Shaping a nanobody against TnpV

The starting design is a 119-residue nanobody that sits against a mostly helical surface of its target, the TnpV protein from Bacillota. All the structures and outcomes described here are computed predictions, plausible but not confirmed by measurement.

Target sequence: MENWKKLQKMYEEKTLLNHLKEIQNQAVDFIKREKVKMMKAQGLTEKIMRENPEEYQGQMNNLMATVKKMAIKEYVEA

Starting nanobody: EVQLVESGGGLVQPGGSLTLSCAASGFTFSVTLMAWYRQAPGKKRELVAGIVLGGGTRYMDSVKGRFTISRDNAKNSVYLQMNSLRAEDTAVYYCATYIPYSPDTDLVWGQGTLVTVSS

The predicted pose of the binder on its target:
């Protein structure tokens, strides 16, 4: 009985952790792909970063907020 | 470098409540899996709860309904609200993170904070 409970708990733990890792990996991969697409679509370049770093950072922050929201909707809330 | 610092542990009576905090640095916190583990005296370290980006949470059955994991991305912190505490909840509690695409698949740990539930 005690050994059976230990095995069930170990399986529950492994399954739960693996599920969380999979969600995280899918969301991170999505964020990486969509960040690149949106940077290209918005014309957010290294030139802007060098010439106006505050504008670059502001635009990047908005872009990242958008992409993270999309990833949450697709992989965390779905 | 990755750093996780737990706090908020202490002595509490059965039925009481306690909030643990974990301050994180050295990685992109907002997209990183965070978890709480605990290790009771003489036992192996065990998962308690986990949280992914956007606040998706999972709990081990032994704490479900009593504990709540949450995160504050602006403060790079994760929390564990512990309610209806029992003697068997006595343990050192560890904050942990999994860094995606690392060569190691092991979790990164904090140093722990002691919670004692006793009359």
């Amino acid at each position: 009985m005690e050994n059976w409970k230990k095995l069930q708990k170990m399986y529950e733990e492994k399954t739960l952790l693996n599920h969380l890792k999979e969600i995280q990996n899918q969301a991170v991969d999505f964020i990486k792909r969509e960040k690149v697409k949106m940077m290209k679509a918005q014309g957010l370049t290294e030139k802007i970063m060098r010439e106006n770093p505050e504008e670059y950072q502001g635009q990047m922050n908005n872009l990242m907020a958008t992409v993270k929201k999309m990833a949450i909707k697709e992989y965390v809330e779905a | 470098e990755v750093q996780l610092v737990e706090s908020g542990g202490g002595l509490v009576q059965p039925g009481g409540s306690l909030t643990l905090s974990c301050a994180a640095s050295g990685f992109t916190f907002s997209v990183t899996l965070m978890a709480w583990y605990r290790q009771a005296p003489g036992k192996k370290r065990e998962l308690v709860a986990g949280i992914v980006l956007g606040g998706g949470t999972r709990y081990m059955d032994s704490v479900k309904g009593r504990f709540t994991i949450s995160r504050d991305n602006a403060k790079n912190s994760v929390y564990l609200q512990m309610n209806s505490l029992r003697a068997e909840d006595t343990a050192v509690y560890y904050c942990a993170t999994y860094i995606p695409y690392s060569p190691d698949t092991d979790l990164v740990w904090g140093q722990g904070t002691l919670v004692t539930v006793s009359s």

Residues are numbered sequentially along each chain, not by an antibody scheme. All three binding loops take part. In CDR1, Leu33 lies against target Leu20 and Lys21. In CDR2, Leu53 nestles among target Ala27, Ile72 and Val76, while Arg58 hydrogen-bonds to target His19. In CDR3, Tyr98 meets target Lys21 and Gln24. The nanobody's framework extends the interface to target Lys9, Glu12 and Glu13. Each round is compared with the baseline, the best design so far.

What does Leu53→Tyr do in CDR2? Predicted affinity falls. Leucine occupies a nonpolar patch made of target Ala27, Ile72 and Val76, whereas the tyrosine variant cannot be placed reliably on the target. A broad, rigid ring with a polar tip may be a poor match for that patch.

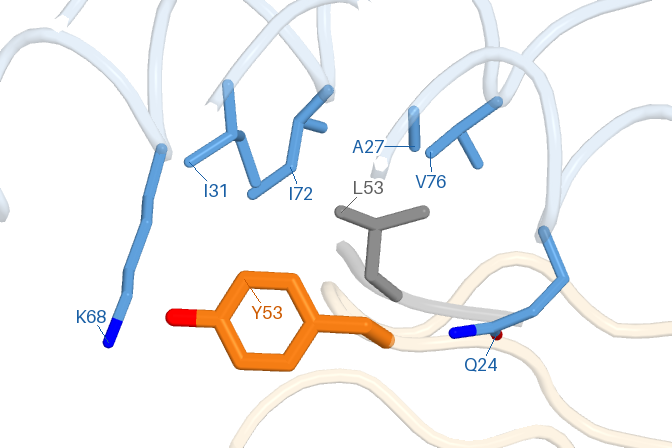
Leu53→Tyr near target Ala27, Ile72 and Val76, with the old side chain gray, the new one orange and target residues blue. Only one of the repeated predictions is pictured each time, with dashes for its possible hydrogen bonds; the text goes by what most predictions agree on, which may be fewer bonds.

How does a smaller side chain fare, with Leu53→Val? This variant is expected to be a much weaker binder, and its position on the target is uncertain. Valine is still nonpolar, but it is shorter and branches closer to the backbone, so it probably cannot reach the surface that leucine covers.

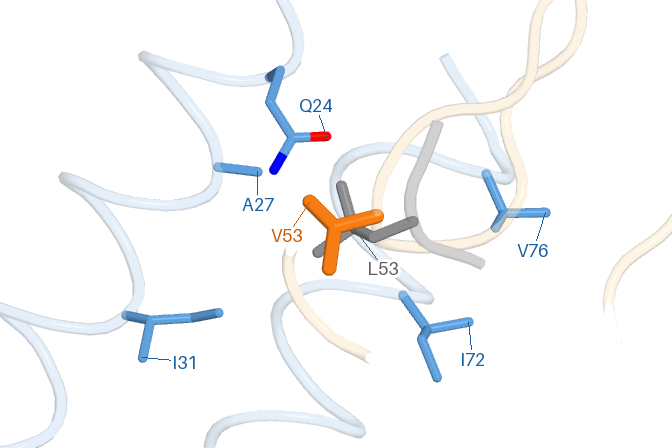
Leu53→Val beside target Ala27, Ile31, Ile72 and Val76.

What happens when Leu53→Met comes together with Arg58→Leu? The pair is predicted to diminish binding sharply. No dependable binding arrangement emerges. Methionine changes the shape offered to the nonpolar patch, and a leucine side chain cannot make arginine's hydrogen bond to target His19, but this round cannot apportion the loss between them.

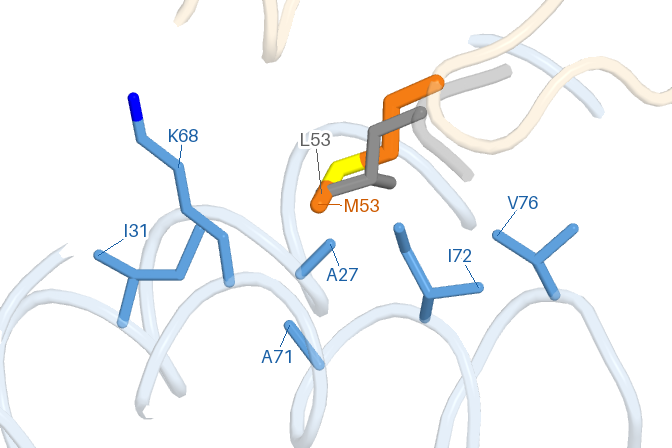
Leu53→Met among target Ala27, Ala71, Ile72 and Val76.

And Arg58→His on its own? It gives a far poorer predicted binder, with no settled placement. Arginine lays its long stem along target Leu16 and Leu20 while bonding to target His19. Histidine can form hydrogen bonds too, but may be too short and stiff to do both jobs.

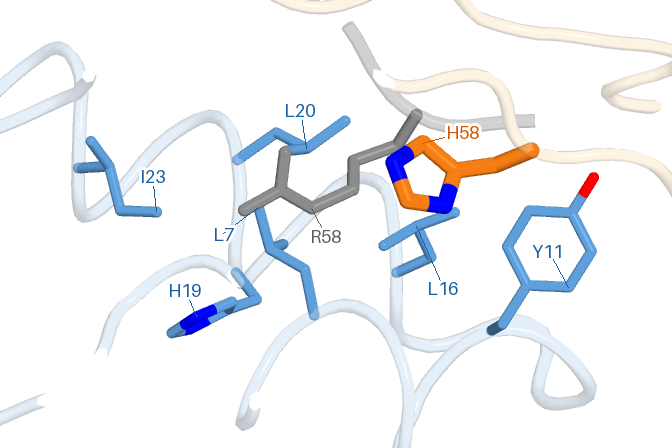
Arg58→His with target Leu16, His19, Leu20 and Ile23.

What comes of Gly50→Asp, at the start of CDR2? It is expected to hurt badly. Glycine only grazes target Leu20, and the model cannot say where the aspartate variant sits. Adding both bulk and charge beside a leucine plausibly crowds the interface and strips water from an acid that has no partner.

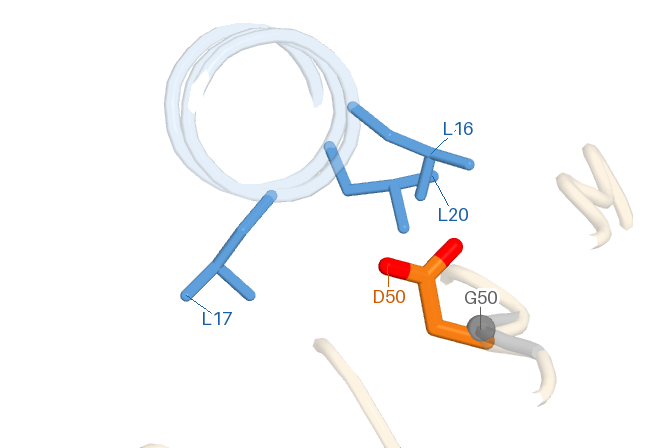
Gly50→Asp, overlaid on the baseline's pose, near target Leu16, Leu17 and Leu20.

How does Tyr101→Gly in CDR3 affect the design? Predicted affinity rises, and this variant becomes the baseline. Tyrosine merely brushes target Val28, Asp29 and Lys32, and glycine makes no lasting contact, so the contacts do not explain the gain. Removing the ring may let the loop settle more comfortably.

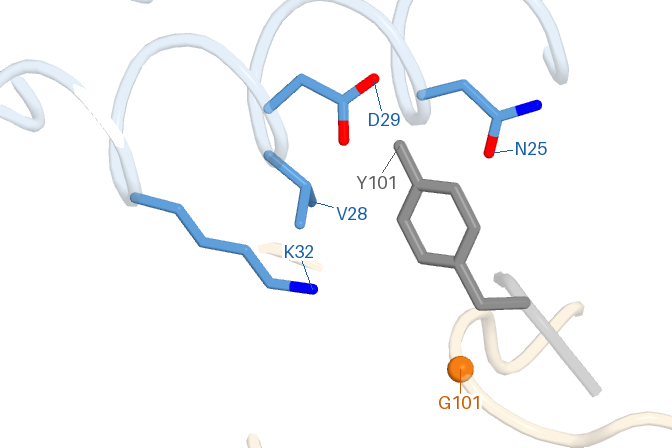
Tyr101→Gly opposite target Val28, Asp29 and Lys32.

With Gly101 carried forward, what does Leu53→Arg do? The result is expected to be a much weaker binder. Leucine's fit against target Ala27, Ile72 and Val76 gives way to an ill-defined complex. Those side chains offer nothing to stabilize a positive charge, which probably makes arginine costly to bury.

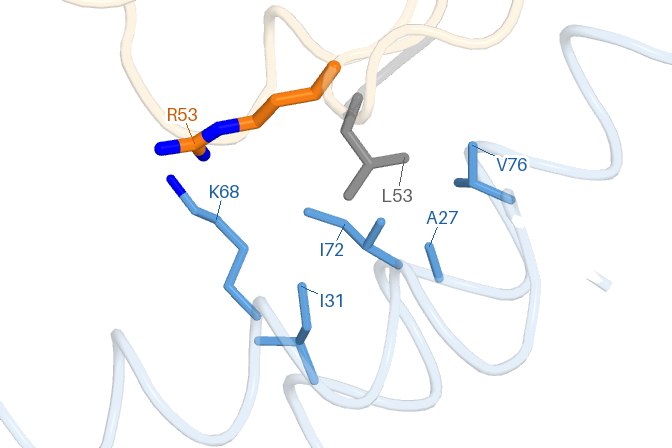
Leu53→Arg, superimposed on the baseline's pose, by target Ala27, Ile72 and Val76.

What about a small polar residue, as in Arg58→Ser? Predicted affinity falls steeply, and the variant's orientation is unresolved. In this baseline, arginine spans target Leu16, His19 and Leu20. Serine has a hydroxyl for hydrogen bonding, but presumably lacks the length to reach the histidine or cover the leucines.

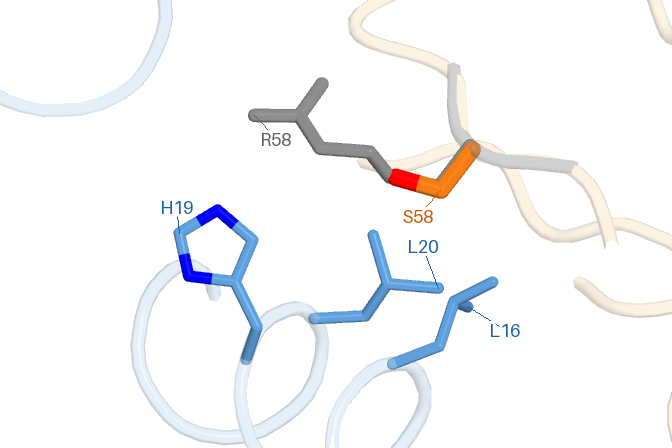
Arg58→Ser, laid onto the baseline's pose, with target Leu16, His19 and Leu20.

How is a negative charge received, with Leu53→Asp? It is predicted to diminish binding greatly, leaving no trustworthy picture of the complex. Aspartate branches much as leucine does, but strongly prefers water. The patch of target Ala27, Ile72 and Val76 therefore appears to need nonpolar character as well as a matching outline.

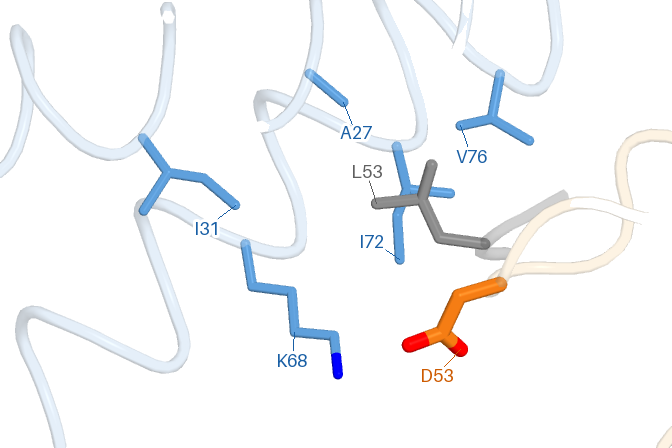
Leu53→Asp facing target Ala27, Lys68, Ile72 and Val76.

What follows from combining Val31→Leu in CDR1 with Val52→Thr in CDR2? Together they are expected to help, and both join the baseline. Binder Val31 only skims the surface, while the longer leucine rests against target Ile31, Lys68 and Ile72. At binder position 52, threonine keeps valine's contact with target Ile23 but gives up target Leu20 and Val76.

The neighbors shift too: binder Thr32 now meets target Gln24, binder Leu53 leaves target Val76, and binder Arg58 leaves target Leu20. Fuller packing by the new leucine is a plausible contributor, though this round cannot separate the two mutations.

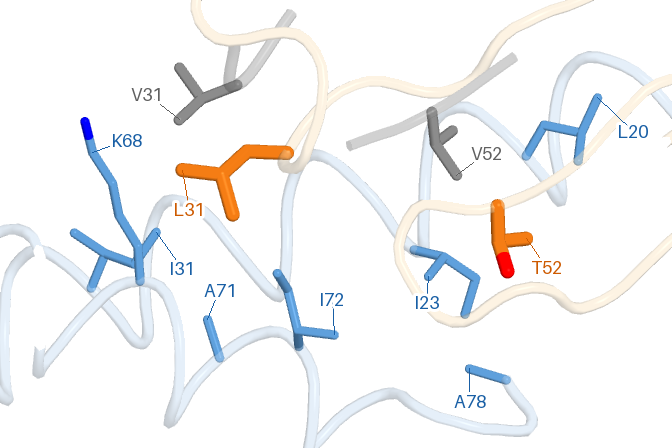
Val31→Leu and Val52→Thr with target Leu20, Ile23, Ile31, Lys68 and Ile72.

Does Gly50→Glu change the picture? This variant is a much poorer predicted binder, with no clear seat on the target. Glycine still sits just within reach of target Leu20. Glutamate is longer and more flexible than aspartate, but likely brings the same problems of crowding and buried charge.

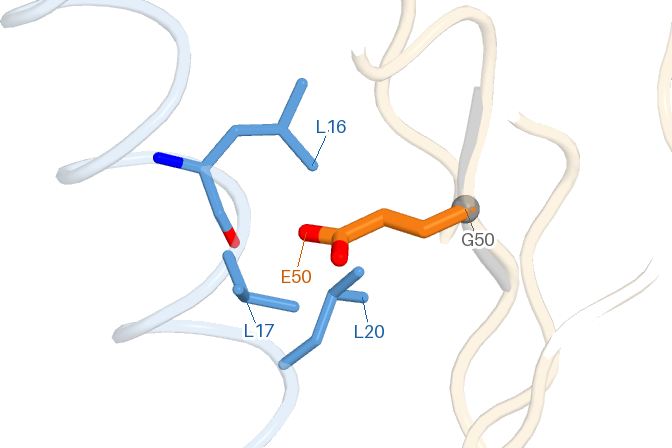
Gly50→Glu, overlaid on the baseline's pose, beside target Leu16, Leu17 and Leu20.

What do Leu31→Gln and Leu33→Glu do together in CDR1? They are expected to hurt severely. Binder Leu31 covers target Ile31, Lys68 and Ile72, and binder Leu33 covers target Leu20 and Lys21, but the replacements' contacts cannot be assigned reliably. Despite the nearby lysines, long polar side chains may sit poorly on these largely hydrocarbon surfaces. Either mutation, or both, could be responsible.

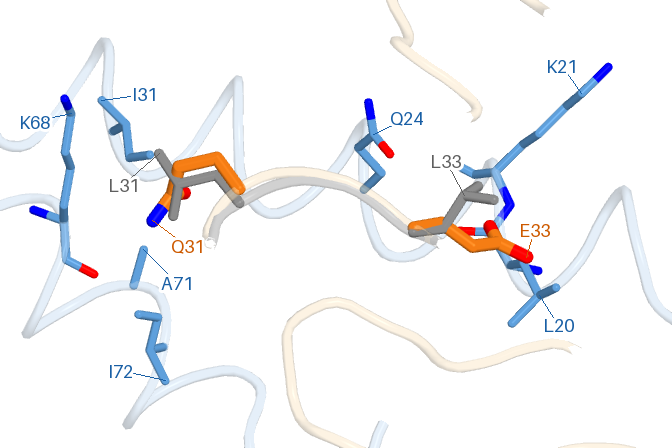
Leu31→Gln and Leu33→Glu, laid onto the baseline's pose, near target Leu20, Lys21, Ile31, Lys68 and Ile72.

How does Arg58→Thr compare with the baseline? Predicted affinity falls a long way, and the docking becomes uncertain. Here arginine lies along target Leu16 and hydrogen-bonds to both target His19 and the backbone of target Ala78. Threonine is probably too short to link these parts of the target.

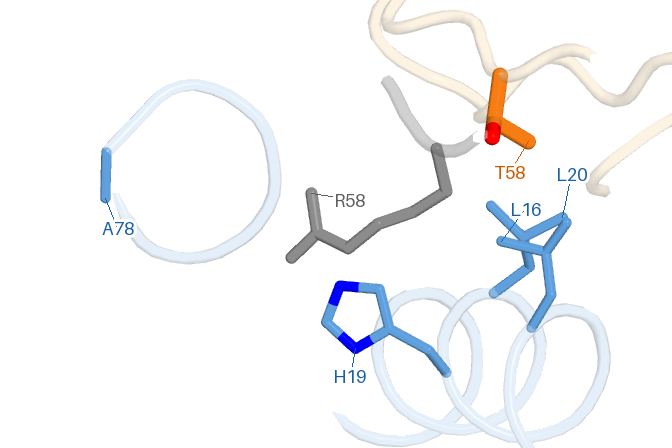
Arg58→Thr with target Leu16, His19, Leu20 and Ala78.

What does an uncharged side chain do, with Gly50→Met? This design is expected to be a far weaker binder. Methionine could in principle suit target Leu20, yet no convincing complex replaces glycine's light contact. Taken with the two acids, this suggests that the position lacks room, whatever the charge.

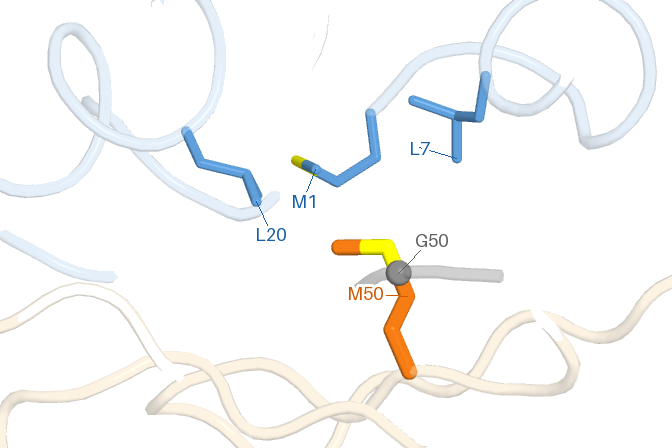
Gly50→Met with target Met1, Leu7 and Leu20.

What is the effect of Leu33→Ser? It is predicted to boost binding and enters the baseline. Serine loses leucine's contact with target Lys21, but stays against target Leu20 and adds a hydrogen bond to that residue's backbone. The backbone hydrogen bond to target Gln24 persists, and binder Leu47 gains contact with target Leu17. A small hydroxyl-bearing side chain may allow a snugger fit than either leucine or the glutamate tried in the earlier pair.

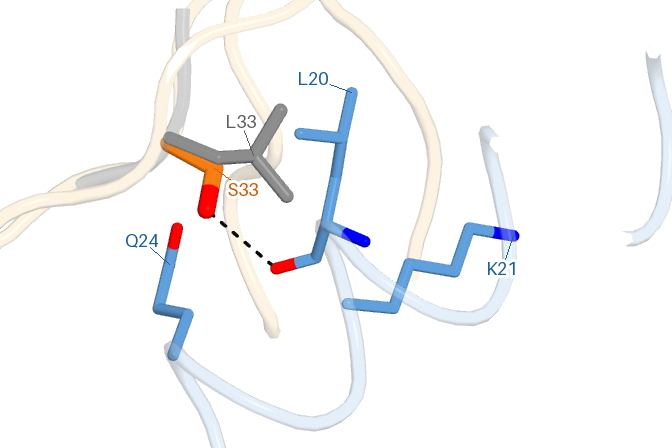
Leu33→Ser next to target Leu20, Lys21 and Gln24.

What if Thr52→Val restores the starting residue in CDR2? The variant is a poorer predicted binder, so threonine stays. Valine touches target Leu20 as well as Ile23, but its neighbors rearrange. Binder Leu31 trades target Ile31 for Ala71, and binder Leu53 moves from target Ala27 and Ile72 to target Ile23 and Gln24. This single mutation shows that threonine contributes in the present baseline, perhaps by keeping both leucines on their favored patches.

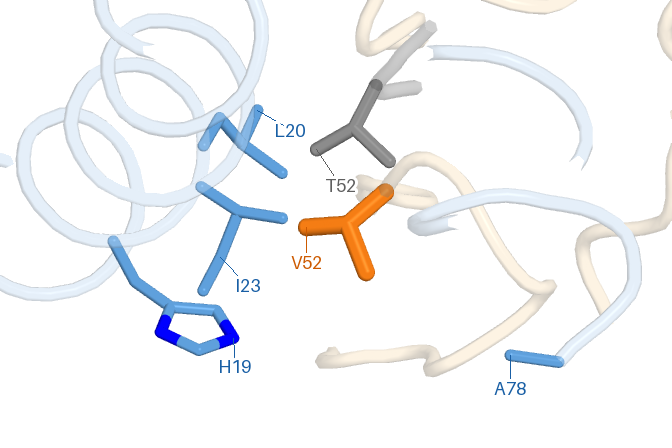
Thr52→Val near target His19, Leu20, Ile23 and Ala78.

How does the design respond to Ala35→Phe in CDR1? Predicted affinity falls sharply. Alanine hardly reaches target Leu20, whereas phenylalanine presses against target Leu17 and Leu20. Elsewhere, binder Leu47 loses target Leu17, binder Leu53 loses target Tyr75, and the backbone hydrogen bond between binder Gly54 and target Glu77 disappears. Binder Glu46 settles against target Lys9 but also nears the like-charged target Glu13. The ring seems to win local contact by displacing the wider interface.

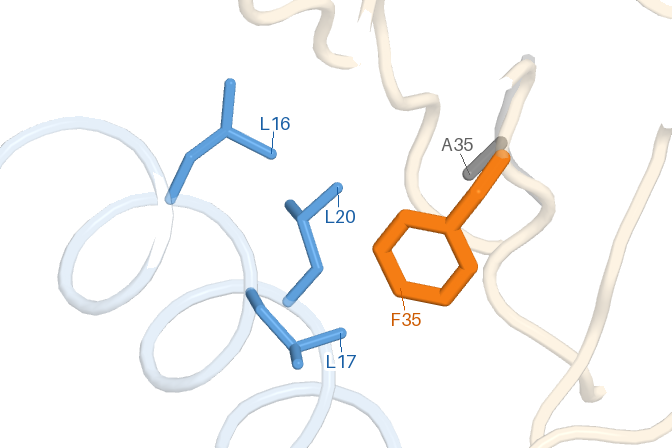
Ala35→Phe with target Leu16, Leu17 and Leu20.

The best design of the series carries Val31→Leu, Leu33→Ser, Val52→Thr and Tyr101→Gly. It is expected to be a much stronger binder than the start, and its interface is modelled with confidence.

Final nanobody: EVQLVESGGGLVQPGGSLTLSCAASGFTFSLTSMAWYRQAPGKKRELVAGITLGGGTRYMDSVKGRFTISRDNAKNSVYLQMNSLRAEDTAVYYCATYIPGSPDTDLVWGQGTLVTVSS

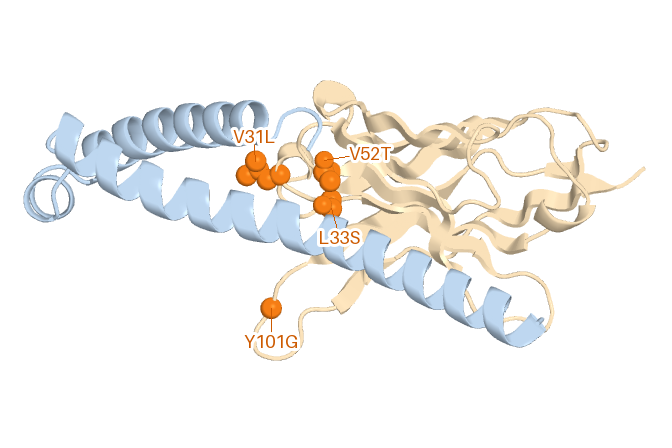
The whole final complex, with the target pale blue, the binder pale orange and the side chains that differ from the start as orange spheres.

The predictions favor a binder that covers this target's nonpolar surface with closely matched side chains. Binder Leu53, which finally lies against target Ala27, Ile72 and Tyr75, ranks above every replacement tried. Binder Leu31 covers the adjoining target Ile31, Lys68 and Ile72, although its own contribution is never isolated. At binder position 58, the favored residue is arginine, long enough to lie along target Leu16 and bond to target His19 and Ala78.

Elsewhere the predictions favor small binder residues: serine at 33 to bond with the backbone of target Leu20, threonine at 52 beside target Ile23, alanine at 35, and glycine at 50 and 101. Binder Tyr98 holds target Lys21, Gln24 and Asn25, while framework residues Glu46, Leu47, Met60 and Asp61 meet the target between Lys9 and Leu17; these are part of the modelled interface, but no round tests them. The predictions argue against charge or a different shape at binder position 53, shorter side chains at 58, long polar residues at 31 and 33 together, and added bulk at 35 or 50.